# Side-chain swaps in a minibinder for a Cupriavidus DUF1311 protein

The target is a DUF1311 domain-containing protein from Cupriavidus.

Target sequence: MIVKHAAALAVLAGACQFANAADCMEQAVTTVQMQSCAQETFDAANAEYAQQYRKLTKVLNARERQQLNASQKSFLEYQRRACELETGRTSGGSIAGVAVQLCQARLTQWRTAELKRLTDCQEGDVSCRRP

Starting binder sequence: MQIFPFKFVYDGKEVYVKLEVEQTDGKDDDGNPVRALTVKKVDVYRDDDDDDDDDEEDQQDLMDYTEEMIKQMAQAYGLTAIEIPKIKLYKKKK

Backbone model:
């Protein structure tokens, strides 16, 4: 995960008082603002994933961690291809990068929720692993 | 020459990546000029607090995973990394 400094984007964090912190894109009016908001969203999703990954690996044994890592590699391949399809782009465009980053962030957020469910498994739940 | 650093967690440990990127001139399939940001060098540093014994399968798994992370970041930043150059793995000193 790239954890860049959050400092200058605090202006967009003011929009976080709404129920949805991702609303910074709704308030963005310039290309630079949209790029900054997409980057913040992407960085935040990756940071949240890293936190959940650490929690999950604490309750997995070595074999299960290998399975998680293999599944995550597959997820990254899926994410790359899915976002290529969704955004209709090839690499190389700065404005098109906004859509790609938002797509990647959304899928990473979905993946993080899956890891949270695995971390919070209860005994007897056949759809989840118990630590 | 531009440096794109990033990091991620693998097996509970931090992995740090430095991408050296160079702008190259190119053309798309229609002949339109396009600016490409091409990955020229990749350095990977891993957290040195694991007691690994150079298990080749585990090291290969880490490098394969790192390649997918590089592709994700290339997509996110519009980098044209069609071929990932040879990755050098270093241990990060505490």
């Amino acid at each position: 995960m790239i954890v860049k400094h959050a400092a200058a984007l605090a202006v967009l964090a003011g929009a976080c008082q709404f129920a949805n912190a991702a609303d910074c894109m709704e308030q963005a009016v310039t290309t630079v603002q949209m790029q900054s908001c997409a980057q913040e969203t992407f960085d935040a999703a990756n940071a949240e994933y890293a936190q959940q990954y650490r929690k999950l690996t604490k309750v997995l044994n070595a074999r299960e961690r290998q399975q998680l890592n293999a599944s995550q590699k597959s997820f990254l391949e899926y994410q790359r291809r899915a976002c290529e399809l969704e955004t209709g782009r090839t690499s190389g465009g700065s404005i098109a990068g906004v859509a790609v980053q938002l797509c990647q962030a959304r899928l990473t957020q979905w993946r993080t929720a899956e890891l949270k469910r695995l971390t919070d498994c209860q005994e007897g739940d056949v759809s989840c692993r118990r630590p | 020459m531009q440096i794109f650093p990033f990091k991620f967690v693998y097996d509970g440990k931090e992995v740090y990546v430095k991408l050296e990127v160079e702008q190259t001139d190119g053309k798309d399939d229609d002949g339109n000029p396009v600016r490409a940001l091409t990955v020229k060098k990749v350095d990977v540093y891993r957290d040195d607090d694991d007691d690994d014994d150079d298990d080749e399968e585990d090291q290969q798994d880490l490098m394969d995973y790192t390649e997918e992370m590089i592709k994700q970041m290339a997509q996110a930043y519009g980098l044209t990394a069609i071929e990932i150059p040879k990755i050098k793995l270093y241990k990060k000193k505490k």

Every structure and outcome here comes from computer prediction, and none from an experiment.

## Y65F

The first mutant removes the hydroxyl from binder Y65, a residue of the first helix that lies against target Q72, K73 and L76. Due to Y65F, the predicted interaction is undermined relative to the baseline, the best design so far, which for now remains the starting sequence.

Phenylalanine keeps the same neighbors, but binder D11 loses its hydrogen bond to target N69, and binder E68 loses contact with target K73. The cost may therefore arise away from the ring.

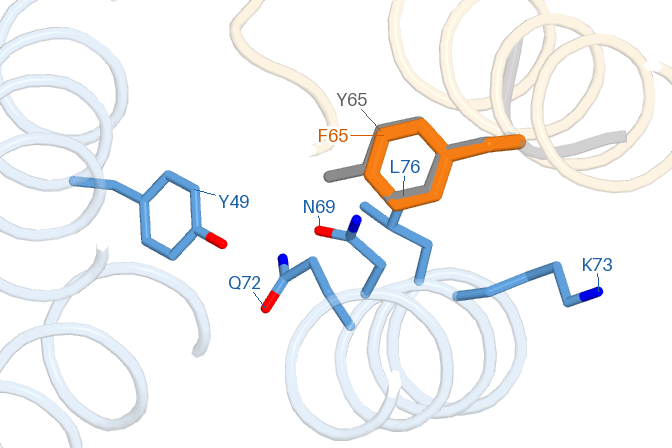
Y65F beside target Y49, N69, Q72, K73 and L76, with the old side chain gray, the new one orange and target residues blue. Each close-up shows one of several predicted models, with close polar atoms joined by dashes; the text goes by what most predictions agree on, which may be fewer bonds.

## D11E

Binder D11, in a loop, hydrogen-bonds to target N69 and makes a backbone hydrogen bond with target Y53. The effect of D11E on predicted binding, judged against the baseline, is a large reduction.

The mutant has no reliably modelled placement on the target. Since the charge is unchanged, the extra methylene probably puts the carboxylate where this site cannot use it.

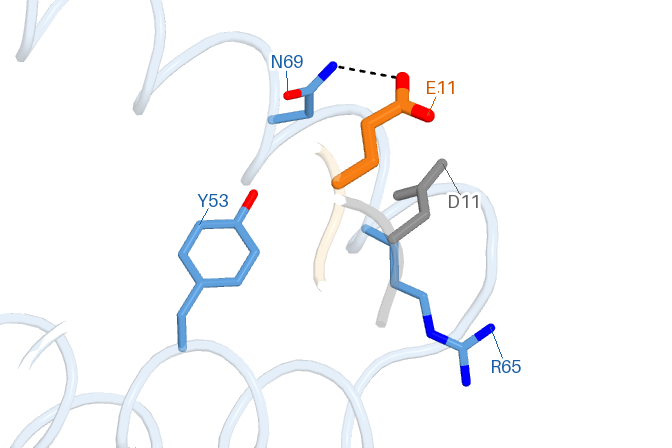
D11E with target Y53, R65 and N69.

## V9L

Binder V9, on the first strand, rests against target Y53 and R54. Carrying V9L, the modelled complex appears more stable than the baseline, and the swap is kept.

Leucine retains both contacts and also reaches target A50. Nearby, binder D11 gains a salt bridge to target R65 and binder G12 a backbone hydrogen bond to target Y53, although binder M73 leaves target F42. The longer side chain may seat the strand and adjoining loop more snugly.

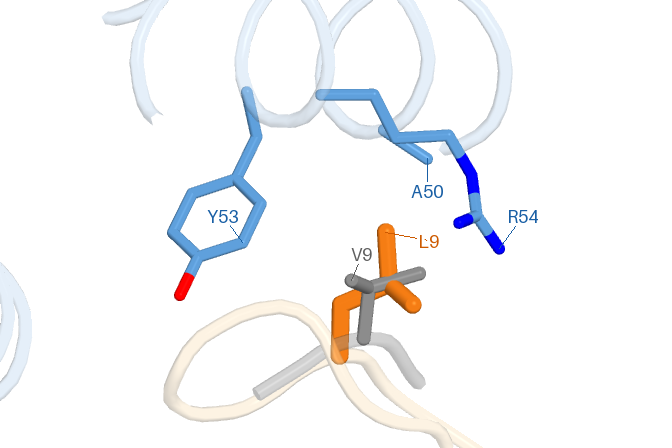
V9L with target A50, Y53 and R54.

## Y65F on the V9L background

In the new baseline, binder Y65 still touches target Q72, K73 and L76. For binding to the target, Y65F is now predicted to be neutral, and tyrosine stays.

The ring holds its contacts, and this time nothing is lost elsewhere. The hydroxyl seems dispensable here, which suggests that the effect of a swap can depend on the rest of the binder.

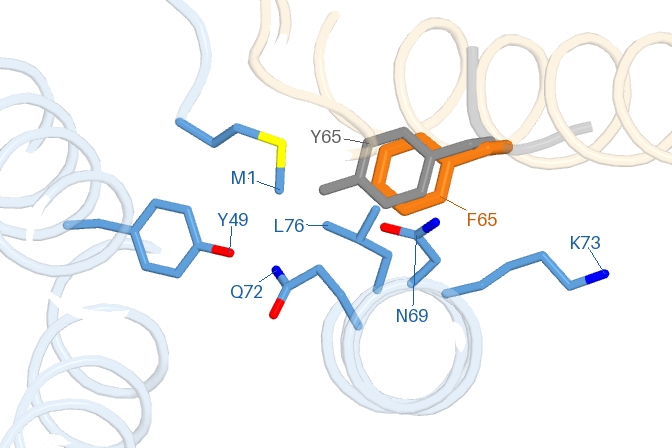
Y65F with target M1, Y49, N69, Q72, K73 and L76.

## K71E

Binder K71, on the helix, lies against target R80, bringing like charges together. If K71E goes ahead, the baseline is expected to be by far the better binder.

No salt bridge to target R80 forms. The binder adopts a different pose, in which glutamate only grazes target L76. Lysine's hydrocarbon stem may matter more than the repulsion at its tip, or a second acid may be unwelcome where binder E68 already pairs with that arginine.

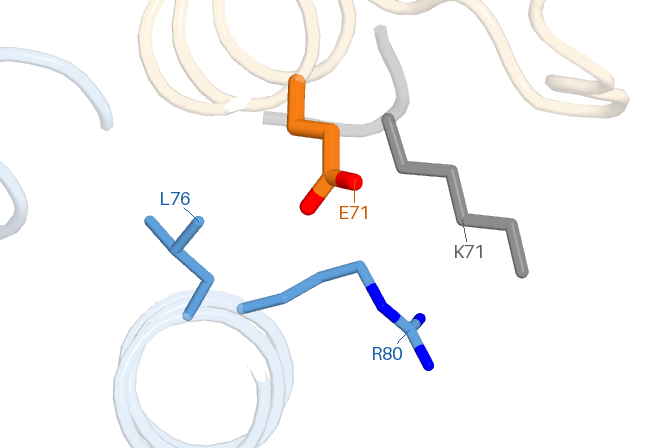
K71E with target L76 and R80.

## L9D

Binder L9 covers target A50, Y53 and R54, and this mutant replaces it with a short acid. Due to L9D, the predicted interaction is essentially undisturbed, so leucine stays.

Aspartate gives up target A50 but still touches Y53 and forms a salt bridge with R54. Binder E14 loses its own bridge to that arginine, binder G12 its bond to target Y53, and binder Y65 its contact with target L76, while binder M73 regains target F42. The gains and losses plausibly cancel.

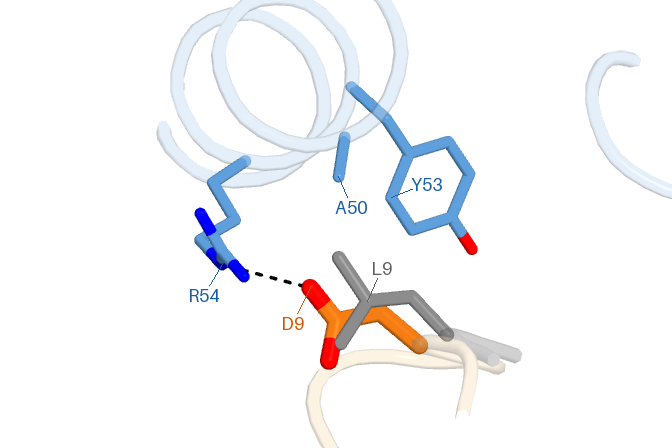
L9D with target A50, Y53 and R54.

## Y77L

Binder Y77 hydrogen-bonds to target Q39 and sits against target F42. The effect of Y77L on computed binding is a steep reduction from the baseline.

The prediction settles on no dependable arrangement. Leucine has neither a hydroxyl for the glutamine nor a flat ring for the phenylalanine, and either loss could be responsible.

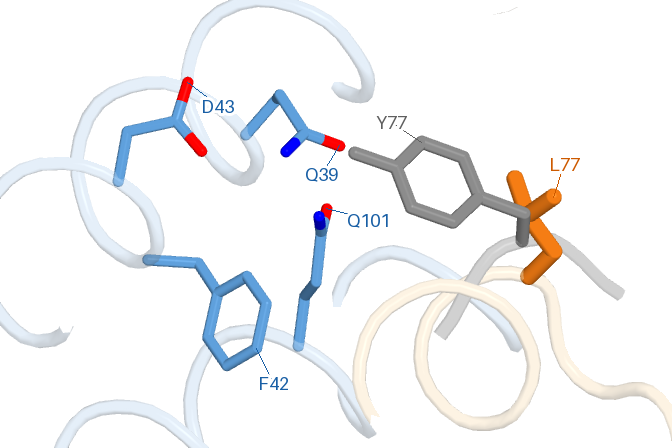
Y77L with target Q39, F42, D43 and Q101.

## M73W

Binder M73, also on the helix, has no consistent target contact in the baseline. Carrying M73W, the predicted complex appears less stable.

Tryptophan finds no lasting partner either, so the contacts do not explain the decline. Its bulk might disturb the binder's own packing.

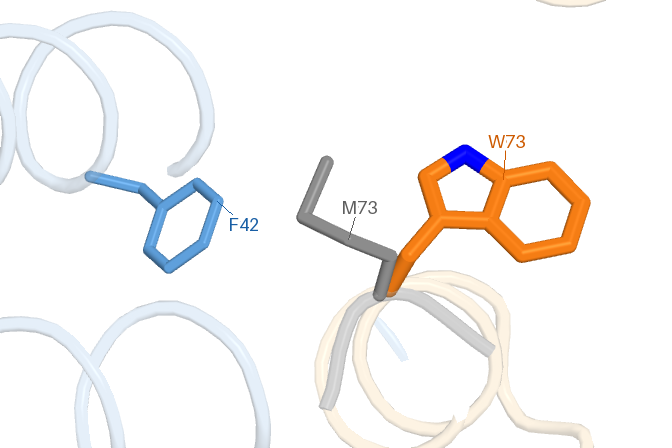
M73W with target F42.

## D11P

Binder D11 now has a salt bridge to target R65 alongside its backbone hydrogen bond with target Y53. For binding to the target, D11P is predicted to be highly detrimental.

The binder docks differently, with proline against target N69 and K73. Proline removes the charge and the backbone NH and restricts the loop's shape, so it probably cannot support the original polar network.

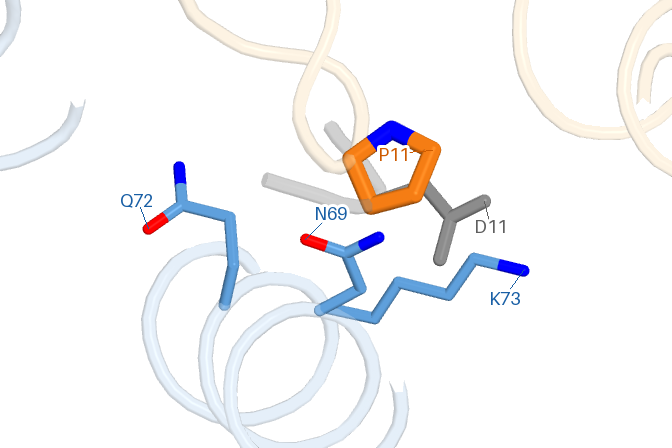
D11P with target N69, Q72 and K73, the old binder laid onto the new pose.

## Q75N

Binder Q75 reaches from the helix to hydrogen-bond with target Q104 and the backbone of target R80, while touching R80 and target V100. If Q75N goes ahead, the baseline is predicted to remain much the stronger binder.

The mutant's position on the target becomes uncertain. Asparagine offers the same amide on a stem one carbon shorter, likely too short to serve both partners.

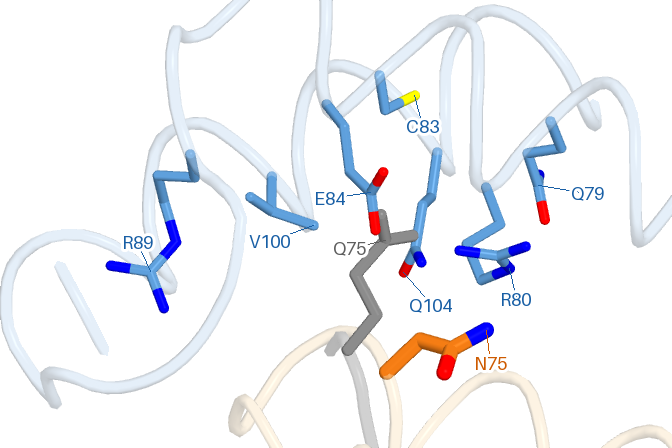
Q75N with target Q79, R80, C83, E84, R89, V100 and Q104.

## E68R

Binder E68 forms a salt bridge with target R80 and touches target K73, L76 and E77, the last of which shares its charge. Due to E68R, the predicted interaction is severely undermined.

No trustworthy pose emerges. Arginine could in principle pair with target E77, but it forfeits the bridge and brings positive charge between target K73 and R80, which probably costs more.

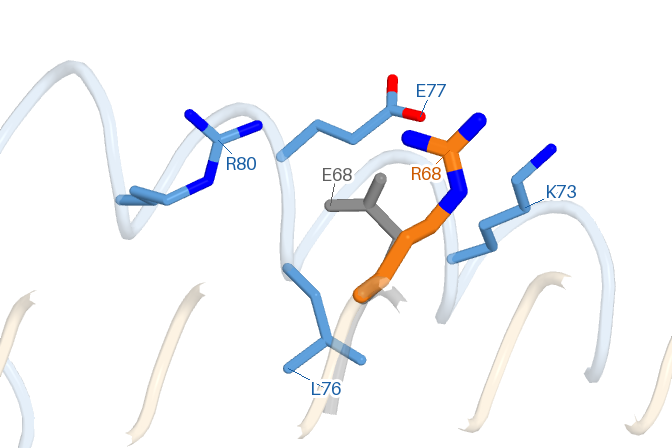
E68R with target K73, L76, E77 and R80, the mutant laid onto the earlier design's pose.

## L9Y

This mutant puts an aromatic ring where binder L9 meets target A50, Y53 and R54. The effect of L9Y on predicted binding, set against the baseline, is a reduction.

Tyrosine keeps all these neighbors and hydrogen-bonds to target R54, and binder M73 returns to target F42. However, the bond from binder G12 to target Y53 and the bridge from binder E14 to target R54 disappear. L9D loses these too without penalty, perhaps because it supplies a replacement salt bridge, which tyrosine cannot.

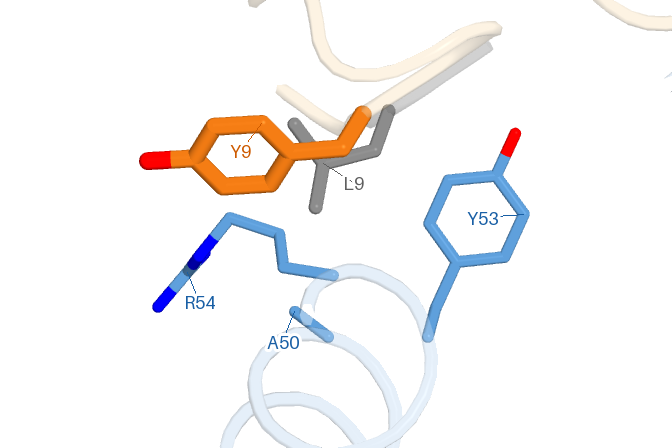
L9Y with target A50, Y53 and R54.

## D11T

Here a neutral, branched residue replaces binder D11, the partner of target Y53 and R65. Carrying D11T, the modelled complex appears far less stable than the baseline.

The pose shifts, and threonine only brushes target Y53 and N69. Binder L9 and G12 lose their hold on target Y53, and binder Y10 leaves target N69. Aspartate thus seems to help position the whole segment.

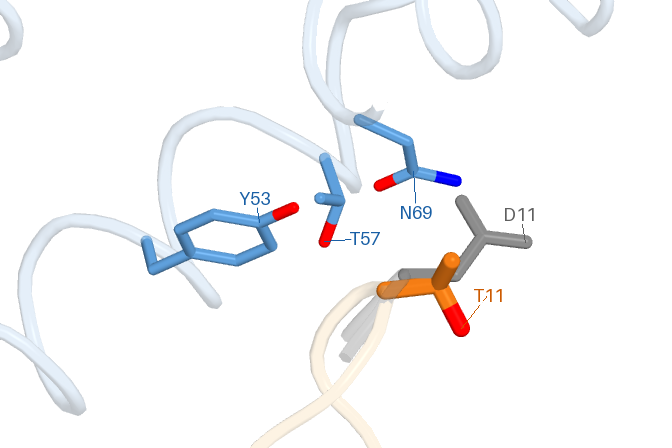
D11T with target Y53, T57 and N69, the old binder laid onto the new pose.

## M69F

Binder M69, on the helix, makes a hydrophobic contact with target L76. For binding to the target, M69F is computed to be strongly detrimental.

Phenylalanine keeps no regular contact with the target. Both residues are nonpolar, so shape is the likely cause: methionine can bend into a space that a rigid ring may not fit.

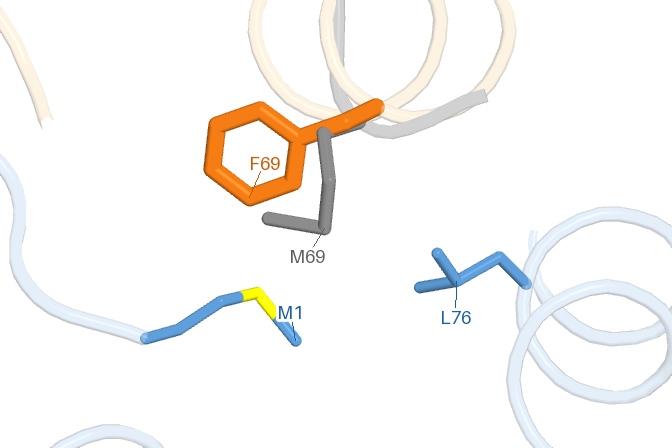
M69F with target M1 and L76.

## D11K

This swap reverses the charge of binder D11, which pairs with target R65 and bonds through the backbone with target Y53. If D11K goes ahead, the baseline is expected to be the better binder.

In a shifted pose, the salt bridge is gone, but position 11 has backbone hydrogen bonds with target Y53 and N69, lies against N69 and hydrogen-bonds to target Q66. These contacts may explain why lysine costs less than glutamate, proline or threonine. Charge alone evidently does not account for the preference at this position.

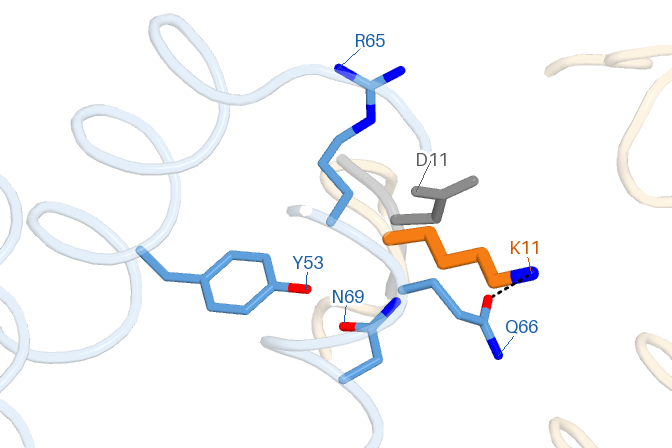
D11K with target Y53, R65, Q66 and N69.

## A76G

Binder A76, late in the helix, touches target F42 and makes a backbone hydrogen bond with target Q101. Due to A76G, the predicted interaction is reinforced, and this mutant becomes the baseline.

Glycine makes only light contact with target G97, V100, Q101 and Q104, while binder Q72 now lies against target F42. Glycine usually destabilizes helices, but removing the methyl group here may let neighboring residues fit the target more closely.

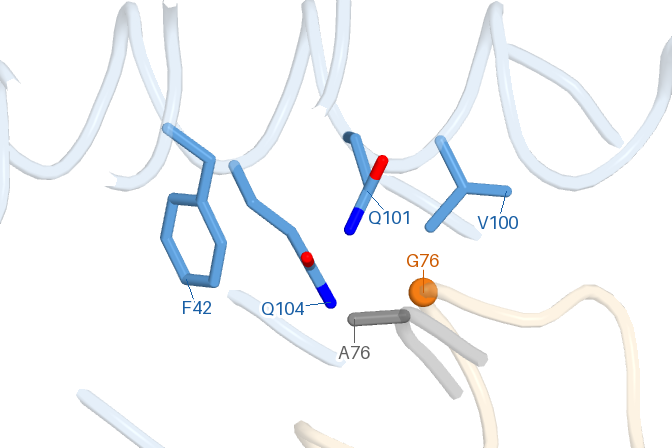
A76G with target F42, V100, Q101 and Q104.

## E14D

Binder E14, on the second strand, forms a salt bridge with target R54. The effect of E14D on predicted binding, judged against the baseline, is neutral, and glutamate is retained.

The shorter aspartate has no persistent target contact, while binder D61 gains a salt bridge to target K73. Either the new bridge offsets the old one, or the old one contributes little.

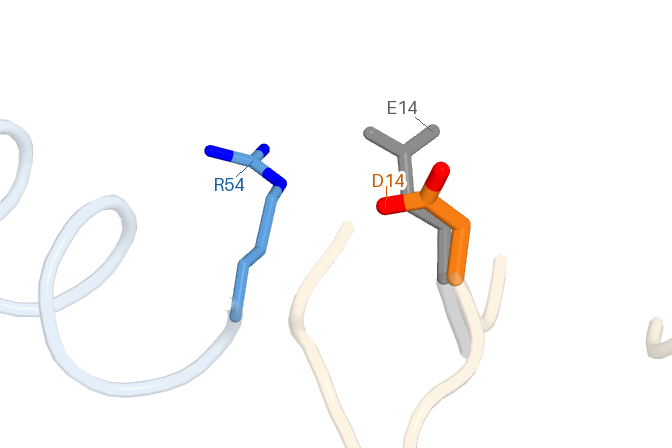
E14D with target R54.

## D58H

Binder D58, early in the helix, only skims target Q66. Carrying D58H, the predicted complex appears more stable than the baseline, and the swap is carried forward.

Histidine itself makes just a faint contact with target N69. The pose shifts, however, and binder D61 bridges to target K73 while binder M69 reaches target I2. The benefit is probably indirect, with one less charge in a very acidic stretch perhaps letting the helix settle differently.

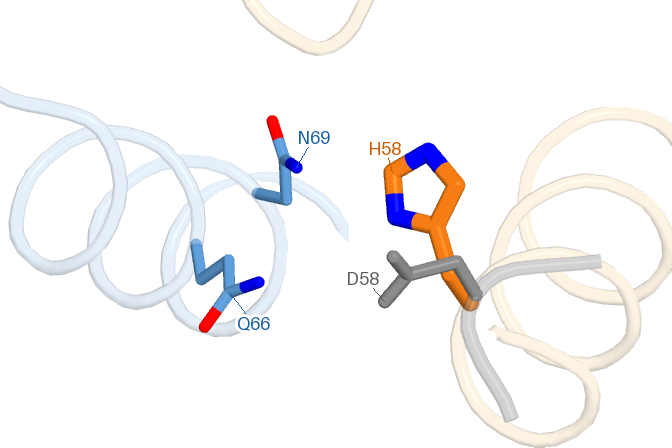
D58H with target Q66 and N69.

## V9L/D58H/A76G

The best design combines these swaps. It is predicted to bind far better than the starting sequence, and its interface is modelled with confidence.

Final binder sequence: MQIFPFKFLYDGKEVYVKLEVEQTDGKDDDGNPVRALTVKKVDVYRDDDDDDDDDEEHQQDLMDYTEEMIKQMAQGYGLTAIEIPKIKLYKKKK

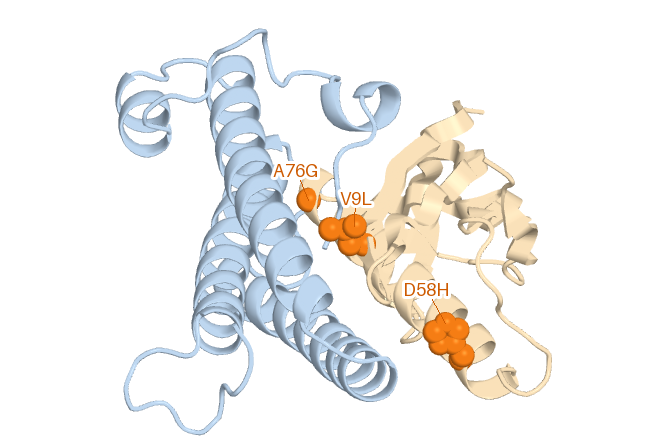
The whole final complex, with the target pale blue, the binder pale orange and side chains that differ from the start as orange spheres.

## What the predictions favor for this target

On the binder's first strand and loop, the predictions favor leucine at 9, against target A50, Y53 and R54. Aspartate does about as well there, and valine and tyrosine less well. Position 11 favors aspartate over every alternative tried, with target Y53, R65 and N69 as partners. In the final model, this strand also meets the target's N-terminal residues.

On the binder's helix, they favor an acid at 68 for target R80, flexible methionine at 69 for target L76, and lysine over glutamate at 71. Position 75 needs glutamine's reach to target R80 and Q104, and 77 prefers tyrosine to leucine near target Q39 and F42. Glycine suits 76, and histidine improves on aspartate at 58. Binder position 14 tolerates either acid, and 65 tolerates phenylalanine once V9L is present.

The changes to avoid are large rings at binder positions 9, 69 and 73, charge reversals at 11, 68 and 71, and even one-carbon changes in length at 11 and 75.